Notebook: minibinder substitutions against a DUF600 family protein

The target is a DUF600 family protein from Alphaproteobacteria, and the sequence used may be a single domain of it. The binder is a minibinder of 64 residues. All the effects on binding described here come from a structure prediction model; none has been tested at the bench.

Target sequence: MTFDKVRADALIVEIGRMIAADPSYVSRDWIGAALVIEVAPRRRMYGFVYLADGDWEAETPGDFEIIEKAETLSDIMAVEDKRWTRCLVQLTQPGPELKIQFDYGSEDWNVSPSNHVEMVDKLRP
Starting binder sequence: EIKIYIEDKDNNEVTVKLKGLKDNGEMEVDLTVKGKDDDTVIVKVKIKVKDDKVYFNLVFKTKK

Structure prediction before any mutation:
Amino acid sequence: MTFDKVRADALIVEIGRMIAADPSYVSRDWIGAALVIEVAPRRRMYGFVYLADGDWEAETPGDFEIIEKAETLSDIMAVEDKRWTRCLVQLTQPGPELKIQFDYGSEDWNVSPSNHVEMVDKLRP
Amino acid sequence: EIKIYIEDKDNNEVTVKLKGLKDNGEMEVDLTVKGKDDDTVIVKVKIKVKDDKVYFNLVFKTKK
């Protein structure tokens, strides 16, 4: 059994558009963005924007609907007992171009007060 | 009671009690925790409750 790729792709594009249009992003001269969206066991996100001068800032969209859309995406993509719990959305200018990756339960994208600066380069698109 | 999971250097969970936050309510909390090499890290947490679900946005800042 497979999942509905057409619905999934459309929702991915919608999520990317919502991120890029968020006031937190449109106010910046960003060339890249990375956002980790967790849908289980907790509904949370964290991320970074990467600036044209090579600097970065910690930032997330202000719109919690993005997490709701990611939950729906995870539901759409669930096949039998396999469901992802986190995704990484990366945007790069110009375009912007969107890449998305999914995590089915590893700790690869965990963030902590001890590692948050290290995640900047790890997640850089 | 709303639990905010913030992994510290000892992998502990920080619990914050947010009694009185109503459905569709939002709030922001600044949590001060220790980071790498005992640096002070401020985690800005925006919280929303909607349809019995709790949502979090995390922004990590190191205090200089």

In the starting model, the binder's strand 5 lies along a target strand that includes Arg43 to Tyr46. Binder residues Phe56 and Leu58 hold it there through backbone-to-backbone hydrogen bonds with the target's Arg43 and Met45. On the same strand, binder Tyr55 rests on the target's Arg43, Phe64, Ile67 and Glu68, and binder Phe60 sits among the target's Val111, Ser112, Pro113 and His116. Strand 1 approaches the target's Arg42 and its 110–114 loop. Binder Lys36 and Lys50 form salt bridges with the target's Glu118 and Glu68. This design is the first baseline. Each mutant is compared with the current baseline and replaces it only if predicted to bind better.

1. According to the structural model, alanine in place of Asn57 increases binding to the target. Asn57 lies on strand 5, against the target's Met45, Thr60 and Phe64, and its side chain hydrogen-bonds to the backbone of the target's Pro61. Alanine gives up that hydrogen bond but still touches the same three residues. The contacts alone do not explain the gain; perhaps a small, nonpolar side chain is simply easier to bury here. The mutant becomes the baseline.

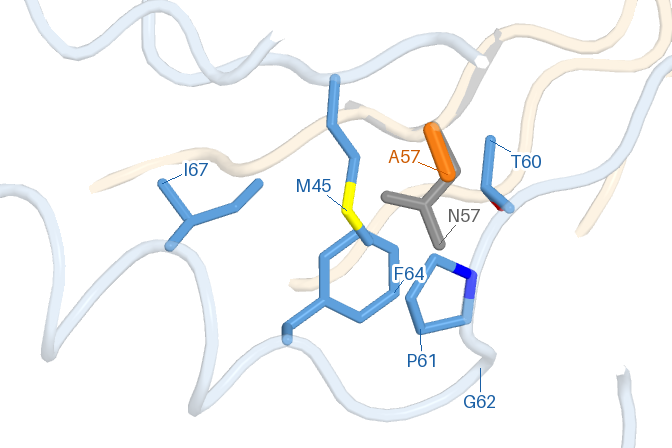
Alanine in place of Asn57, with the old side chain in gray, the new one in orange and target residues, including Met45, Thr60, Pro61 and Phe64, in blue. Throughout, dashed lines are the polar contacts of just the one model drawn; the text follows the consensus of the predictions, so the two can differ.

2. If we introduce lysine in place of Tyr5 and threonine in place of Lys64, what we will see, by prediction, is steady binding. Residue 5 is on strand 1, beside the target's Arg42, with its backbone hydrogen-bonded to the target's Arg44. Lysine keeps both contacts but brings a positive charge close to Arg42, itself positive. Residue 64, at the chain's end, has no steady target contact before or after. The likely cost of like charges at position 5 may be offset elsewhere, since binder Glu7 now reaches the target's Ser112 and Pro113. The baseline stays.

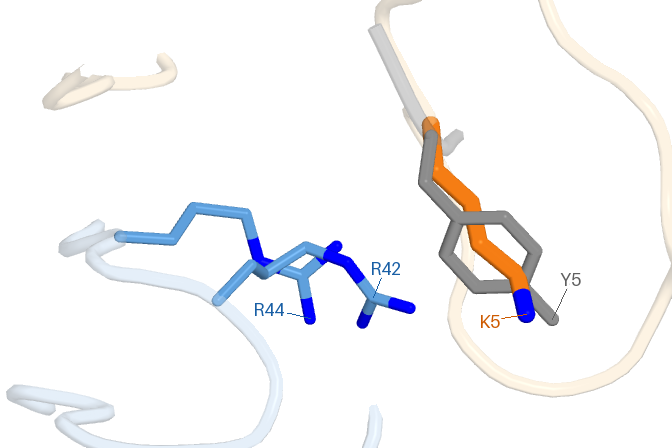
Lysine in place of Tyr5, shown with the target's Arg42 and Arg44.

3. When arginine in place of Lys53 and isoleucine in place of Phe56 are introduced, the predicted complex with the target is no different. Both positions are on strand 5. Arginine, like lysine, lies against the target's Arg43 with the same unfavorable pairing of positive charges. Isoleucine, like phenylalanine, touches the target's Arg44, and the backbone hydrogen bonds to Arg43 and Met45 remain. Each substitution preserves the general character of its side chain, which probably accounts for the level result. The baseline stays.

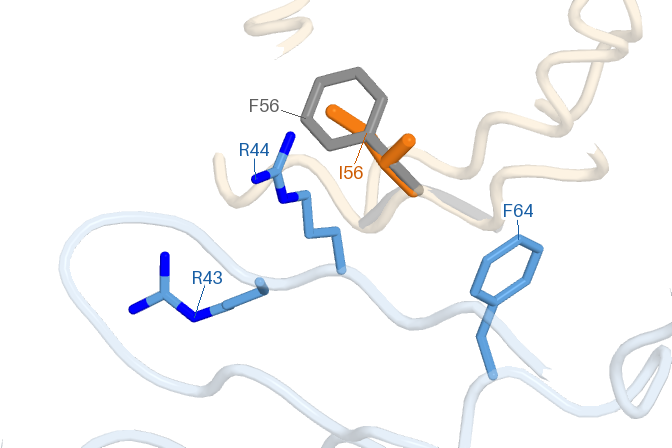
Isoleucine in place of Phe56, shown with the target's Arg43, Arg44 and Phe64.

4. Of the two, the baseline and the mutant with valine in place of Tyr5 and aspartate in place of Val54, the better predicted binder of the target is the mutant. Valine still meets the target's Arg42 and keeps the backbone hydrogen bond to Arg44. Residue 54, on strand 5, only grazes the target's Arg43 in either form. Elsewhere, binder Asp8 gains a salt bridge with the target's Arg44. Added negative charge near a cluster of arginines may help, but the two substitutions arrive together and their shares cannot be separated. The mutant becomes the baseline.

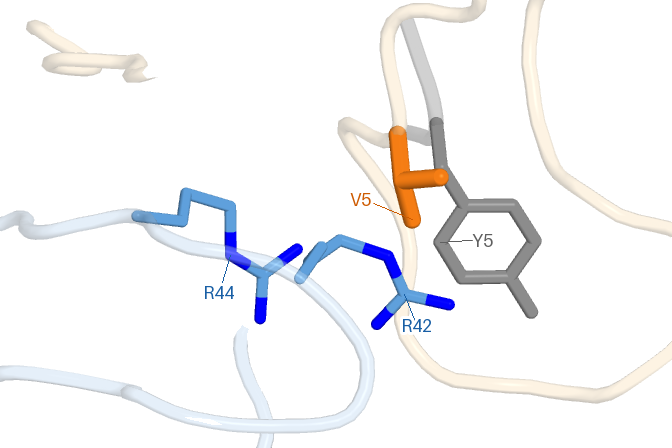
Valine in place of Tyr5, shown with the target's Arg42 and Arg44.

5. For binding to the target, methionine in place of Ala57 together with phenylalanine in place of Lys61 is predicted to be detrimental. The binder shifts on the target's surface. Residue 57 leaves Met45, Thr60 and Phe64 for Arg42 and Arg44, while Phe61 gains contact with the target's Val111, Ser112, Pro113 and His116. Binder Lys50 no longer rests on the target's Glu68, nor Lys46 on Phe64. One plausible reason is that methionine is too large for the space alanine occupies, though Phe61 could equally drive the shift. The baseline stays.

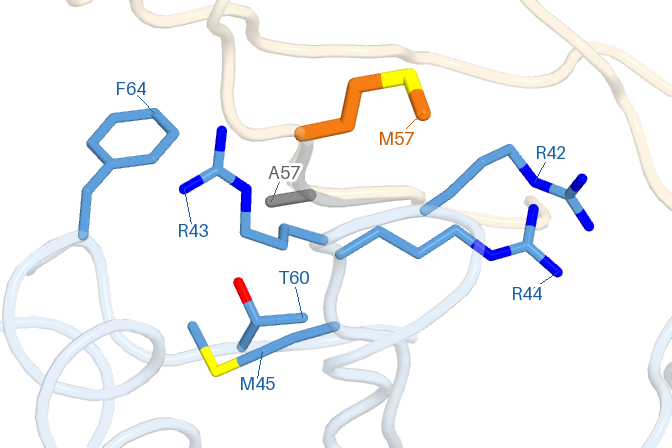
Methionine in place of Ala57, shown with target residues including Arg42, Arg44, Met45, Thr60 and Phe64.

6. Engagement of the target by the mutant with arginine in place of Lys61 is predicted to persist unchanged. Residue 61 is near the end of strand 5, where lysine has only a marginal contact with the target's His116. Arginine has the same. Binder Ile6 loses its contact with the target's Pro113, without visible consequence. The charge is conserved at a spot that contributes little, so a level result is unsurprising. The baseline stays.

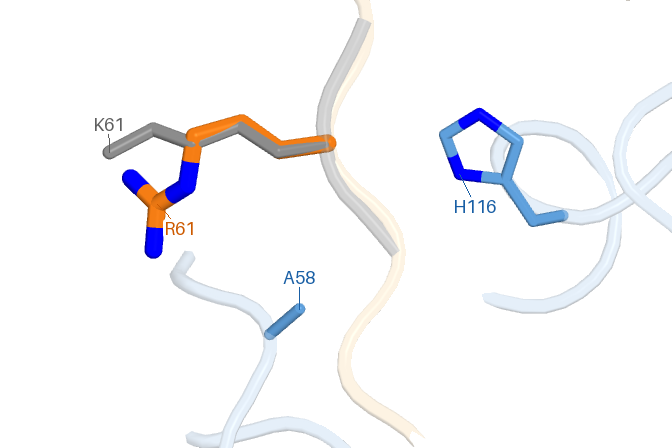
Arginine in place of Lys61, shown with the target's Ala58 and His116.

7. According to the structural model, lysine in place of Phe60 decreases binding to the target, and by a large margin. Phe60, on strand 5, is surrounded by the target's Val111, Ser112, Pro113 and His116. With lysine there, the model no longer settles on a reliable placement for the binder, so no new contacts can be read. The probable reason is that a charged side chain cannot replace a large aromatic one in a mostly nonpolar setting. The baseline stays.

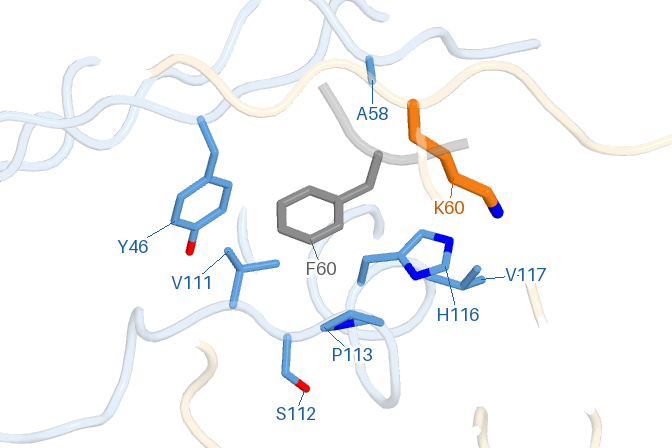
Lysine in place of Phe60, shown with target residues including Val111, Ser112, Pro113 and His116.

8. If we introduce methionine in place of Val33 and isoleucine in place of Phe56, what we will see is tighter predicted binding. Residue 33, on strand 3, touches the target's Pro113 in both forms. Residue 56 keeps its contact with the target's Arg44 and its backbone hydrogen bonds to Arg43 and Met45. Binder Glu7 now forms a salt bridge with the target's Arg44, and the backbone of binder Lys9 bonds to Ser114. Isoleucine at 56 made no difference earlier, alongside arginine at 53, which hints that methionine's extra nonpolar length matters, but this pairing does not prove it. The mutant becomes the baseline.

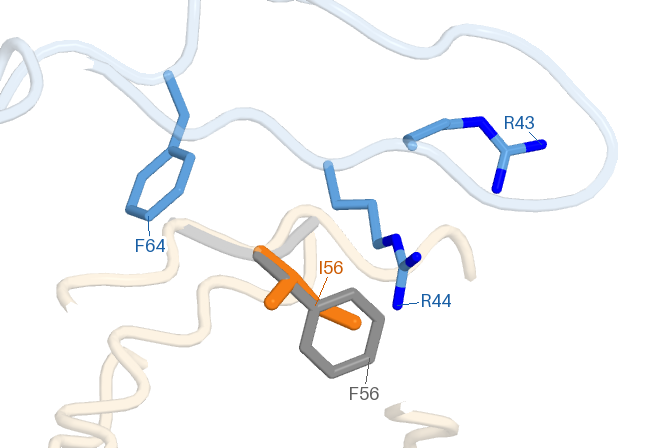
Isoleucine in place of Phe56, shown with the target's Arg43, Arg44 and Phe64.

9. When asparagine in place of Lys46 and proline in place of Phe60 are introduced, the predicted complex with the target is far weaker. Lys46, on strand 4, has only slight contact with the target's Thr60 and Phe64, whereas Phe60 has its full set of neighbors around Pro113 and His116. The model again finds no dependable placement. Losing the aromatic ring at 60 is the likelier cause, in keeping with the lysine mutant there, although asparagine's part is not isolated. The baseline stays.

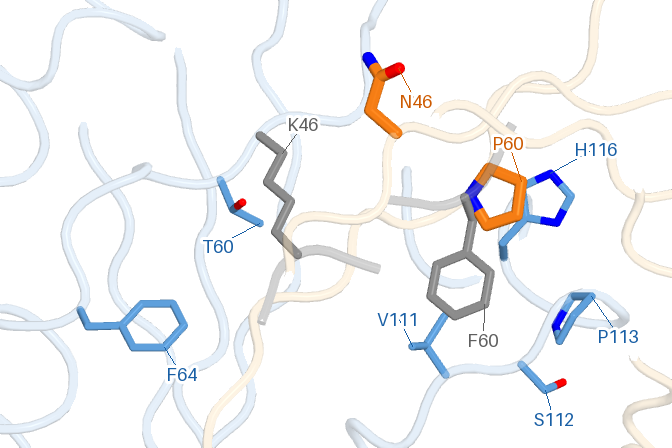
Proline in place of Phe60 and asparagine in place of Lys46, shown with target residues including Phe64, Val111, Pro113 and His116.

10. Of the two, the baseline and the mutant with leucine in place of Asp8 and valine in place of Leu58, the better predicted binder of the target is the baseline, by a large margin. Valine at 58, on strand 5, retains the contact with the target's Arg44 and the backbone hydrogen bonds to Met45. The visible losses are on strand 1: Leu8 has no steady contact, Val5 loses both Arg42 and its backbone bond to Arg44, and Glu7 trades its salt bridge with Arg44 for contact with Arg42. Removing the negative charge at 8 may unsettle this strand, but the pair is not separated. The baseline stays.

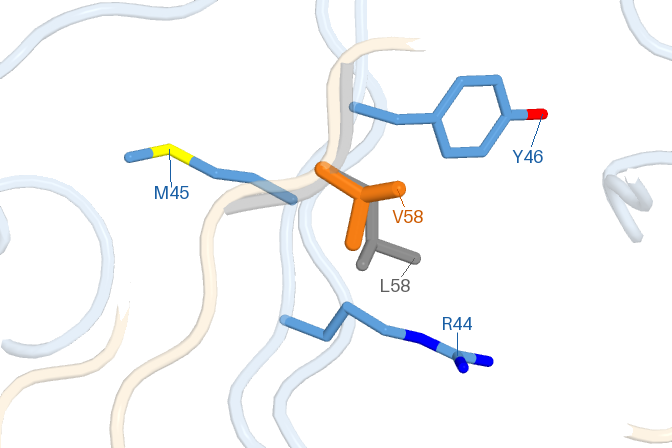
Valine in place of Leu58, shown with the target's Arg44, Met45 and Tyr46.

11. For binding to the target, lysine in place of Val59 is predicted to be detrimental. Val59, on strand 5, rests on the target's Ala58. Lysine keeps that contact and adds a salt bridge with the target's Glu59. Other contacts go, however: binder Glu7 with Arg44, the backbone of Lys9 with Ser114, and Lys50's packing against Glu68. A reasonable inference is that the new charge pair does not repay those losses. The baseline stays.

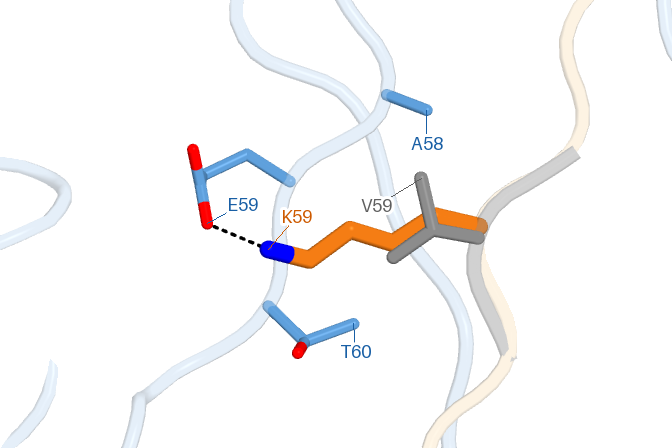
Lysine in place of Val59, shown with the target's Ala58, Glu59 and Thr60.

12. Engagement of the target by the mutant with asparagine in place of Asp8 and arginine in place of Glu13 is predicted to wane. Asn8 actually gains, touching the target's Pro113 and hydrogen-bonding to Ser114. Glu13, on strand 2, had a salt bridge with the target's Arg42; Arg13 has no steady contact. Val5 also leaves Arg42, and Glu7 loses its salt bridge with Arg44. Swapping negative for positive charge near Arg42 is a likely cause, though both substitutions are present. The baseline stays.

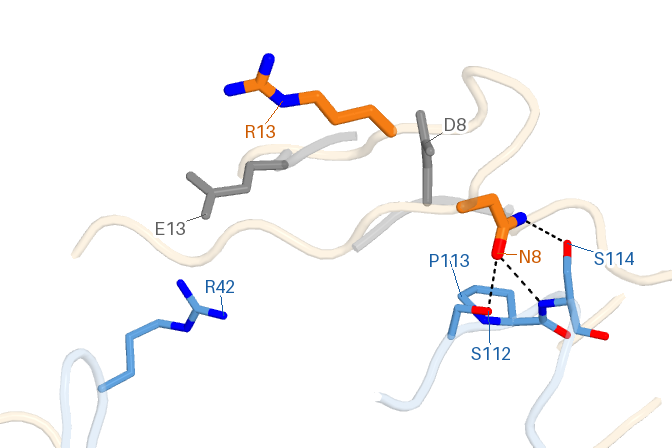
Asparagine in place of Asp8 and arginine in place of Glu13, shown with the target's Arg42, Ser112, Pro113 and Ser114.

13. According to the structural model, methionine in place of Glu13 decreases binding to the target. This is the only substitution, and the only contact to change is its own: the salt bridge with the target's Arg42 gives way to a glancing touch. Methionine carries no charge to pair with the arginine, which probably explains the loss. The baseline stays.

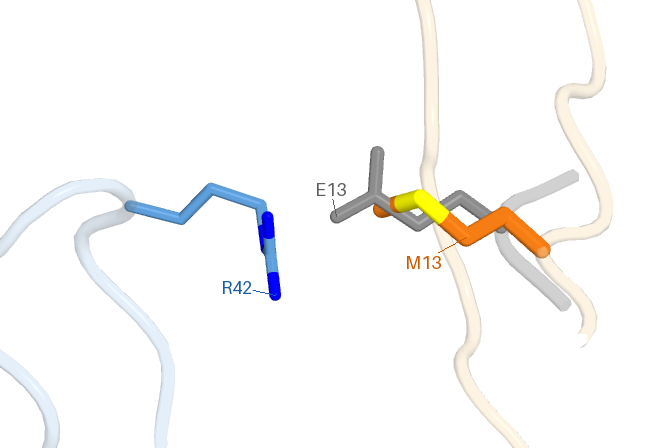
Methionine in place of Glu13, shown with the target's Arg42.

14. If we introduce leucine in place of Glu7 and arginine in place of Lys61, what we will see is tighter predicted binding. Glu7, on strand 1, forms a salt bridge with the target's Arg44. Leucine gives that up and rests on the target's Asn110 and Ser112 instead. Arg61, like Lys61, only brushes His116. Since arginine at 61 was neutral alone on an earlier baseline, leucine is the likelier contributor, perhaps because its nonpolar side chain suits burial here. The contacts do not settle the matter. The mutant becomes the baseline.

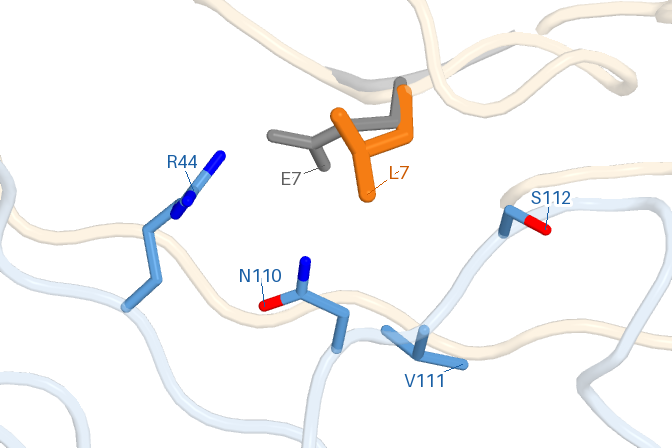
Leucine in place of Glu7, shown with the target's Arg44, Asn110, Val111 and Ser112.

15. When glutamate in place of Arg61 and serine in place of Thr62 are introduced, the predicted complex with the target is far weaker. Thr62, near the end of strand 5, hydrogen-bonds to the target's His116; serine only skims Trp56, His116 and Val117. Glu61 has no steady contact. Leu7 loses Ser112, and Lys9 and Lys36 lose their contacts with Ser114. Binder Leu31 and Val43 gain contact with Pro113, without making up the difference. The lost hydrogen bond and the reversed charge may both contribute. The baseline stays.

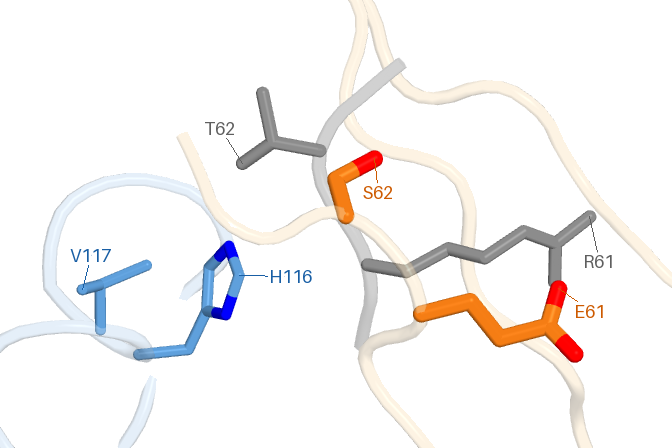
Serine in place of Thr62 and glutamate in place of Arg61, shown with the target's His116 and Val117.

16. Of the two, the baseline and the mutant with valine in place of Ile2 and lysine in place of Asp39, the better predicted binder of the target is the baseline. Residue 2 is on strand 1 and residue 39 on strand 4, and neither has a steady target contact in either form. The contacts therefore do not explain the drop, nor can it be assigned to one substitution. The baseline stays.

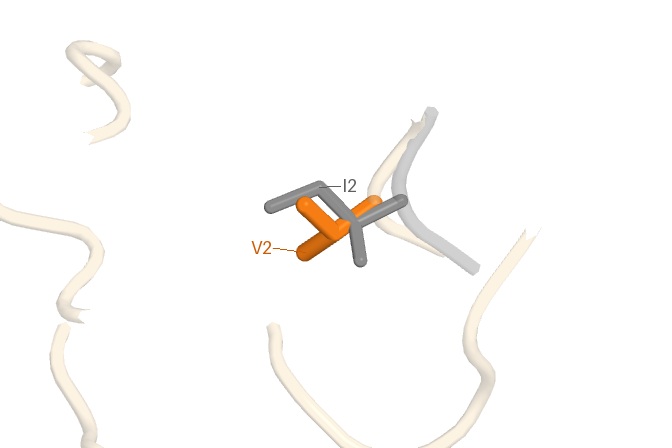
Valine in place of Ile2, with no target residue close enough to be drawn.

17. For binding to the target, phenylalanine in place of Leu7 together with arginine in place of Lys53 is predicted to be detrimental. Phe7 keeps the target's Ser112 but loses Asn110. Arg53 still lies against Arg43 and gains a salt bridge with the target's Glu71. Arginine at 53 did no harm in an earlier pairing, so the larger ring at position 7 is the likelier problem, without being proven so. The baseline stays.

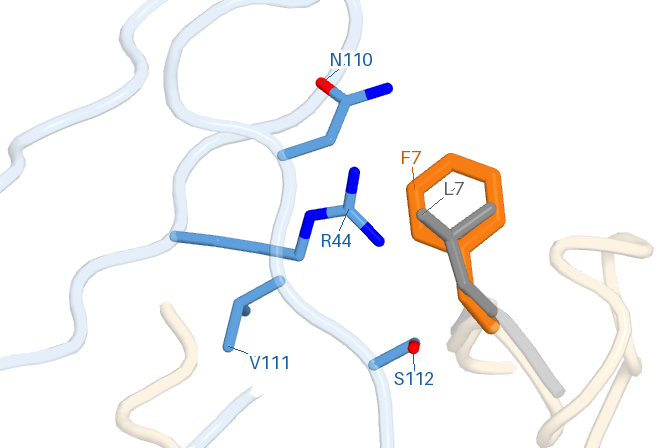
Phenylalanine in place of Leu7, shown with the target's Arg44, Asn110, Val111 and Ser112.

The overall best is therefore the mutant with leucine at 7 and arginine at 61, which also carries the earlier substitutions Val5, Met33, Asp54, Ile56 and Ala57. It is predicted to bind far better than the starting design, with a confident interface.

Final binder sequence: EIKIVILDKDNNEVTVKLKGLKDNGEMEVDLTMKGKDDDTVIVKVKIKVKDDKDYIALVFRTKK

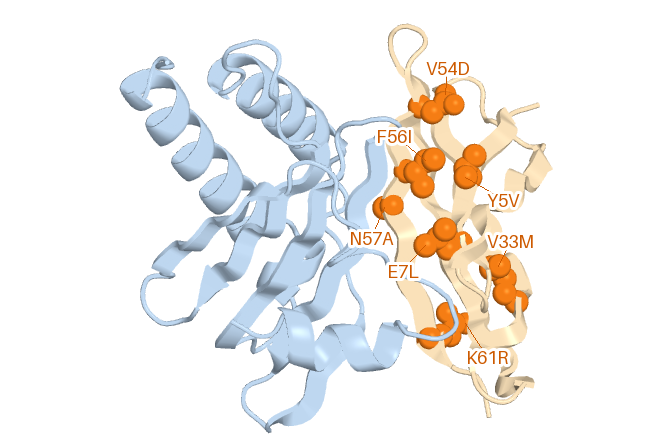
The whole final complex, with the target in pale blue, the binder in pale orange and side chains that differ from the start as orange spheres.

What this target wants from a binder, as far as the predictions show, is a strand laid along its Arg43–Met45 edge, with a large aromatic side chain at binder position 60. That residue meets the target's Val111, Ser112, Pro113 and His116, and both mutants lacking it fare very badly, though only lysine was tested there alone. At position 57 the predictions favor small alanine over asparagine; methionine did worse, but in company. Position 59 favors nonpolar valine over lysine, even with a salt bridge on offer.

Around the target's arginines, negative charge is favored where it pairs directly. Glu13 with Arg42 is the clearest case, since methionine alone weakens predicted binding there. Position 7 shows the limit of that rule: leucine against Asn110 and Ser112 appears to serve better than glutamate paired with Arg44, and better than bulkier phenylalanine, though each comparison involved a second substitution. Valine at 5, methionine at 33 and aspartate at 54 also came in winning pairs, so their separate worth remains open. Threonine at 62, bonded to His116, looks worth keeping, with similar doubt.

Tyr55, Lys48 and Lys50 hold contacts with the target's Phe64 and Glu68 region but were never varied, so their importance is only presumed. The predictions advise against putting charge or proline at position 60, losing the negative charge at 13, or trading a settled set of contacts for one new salt bridge.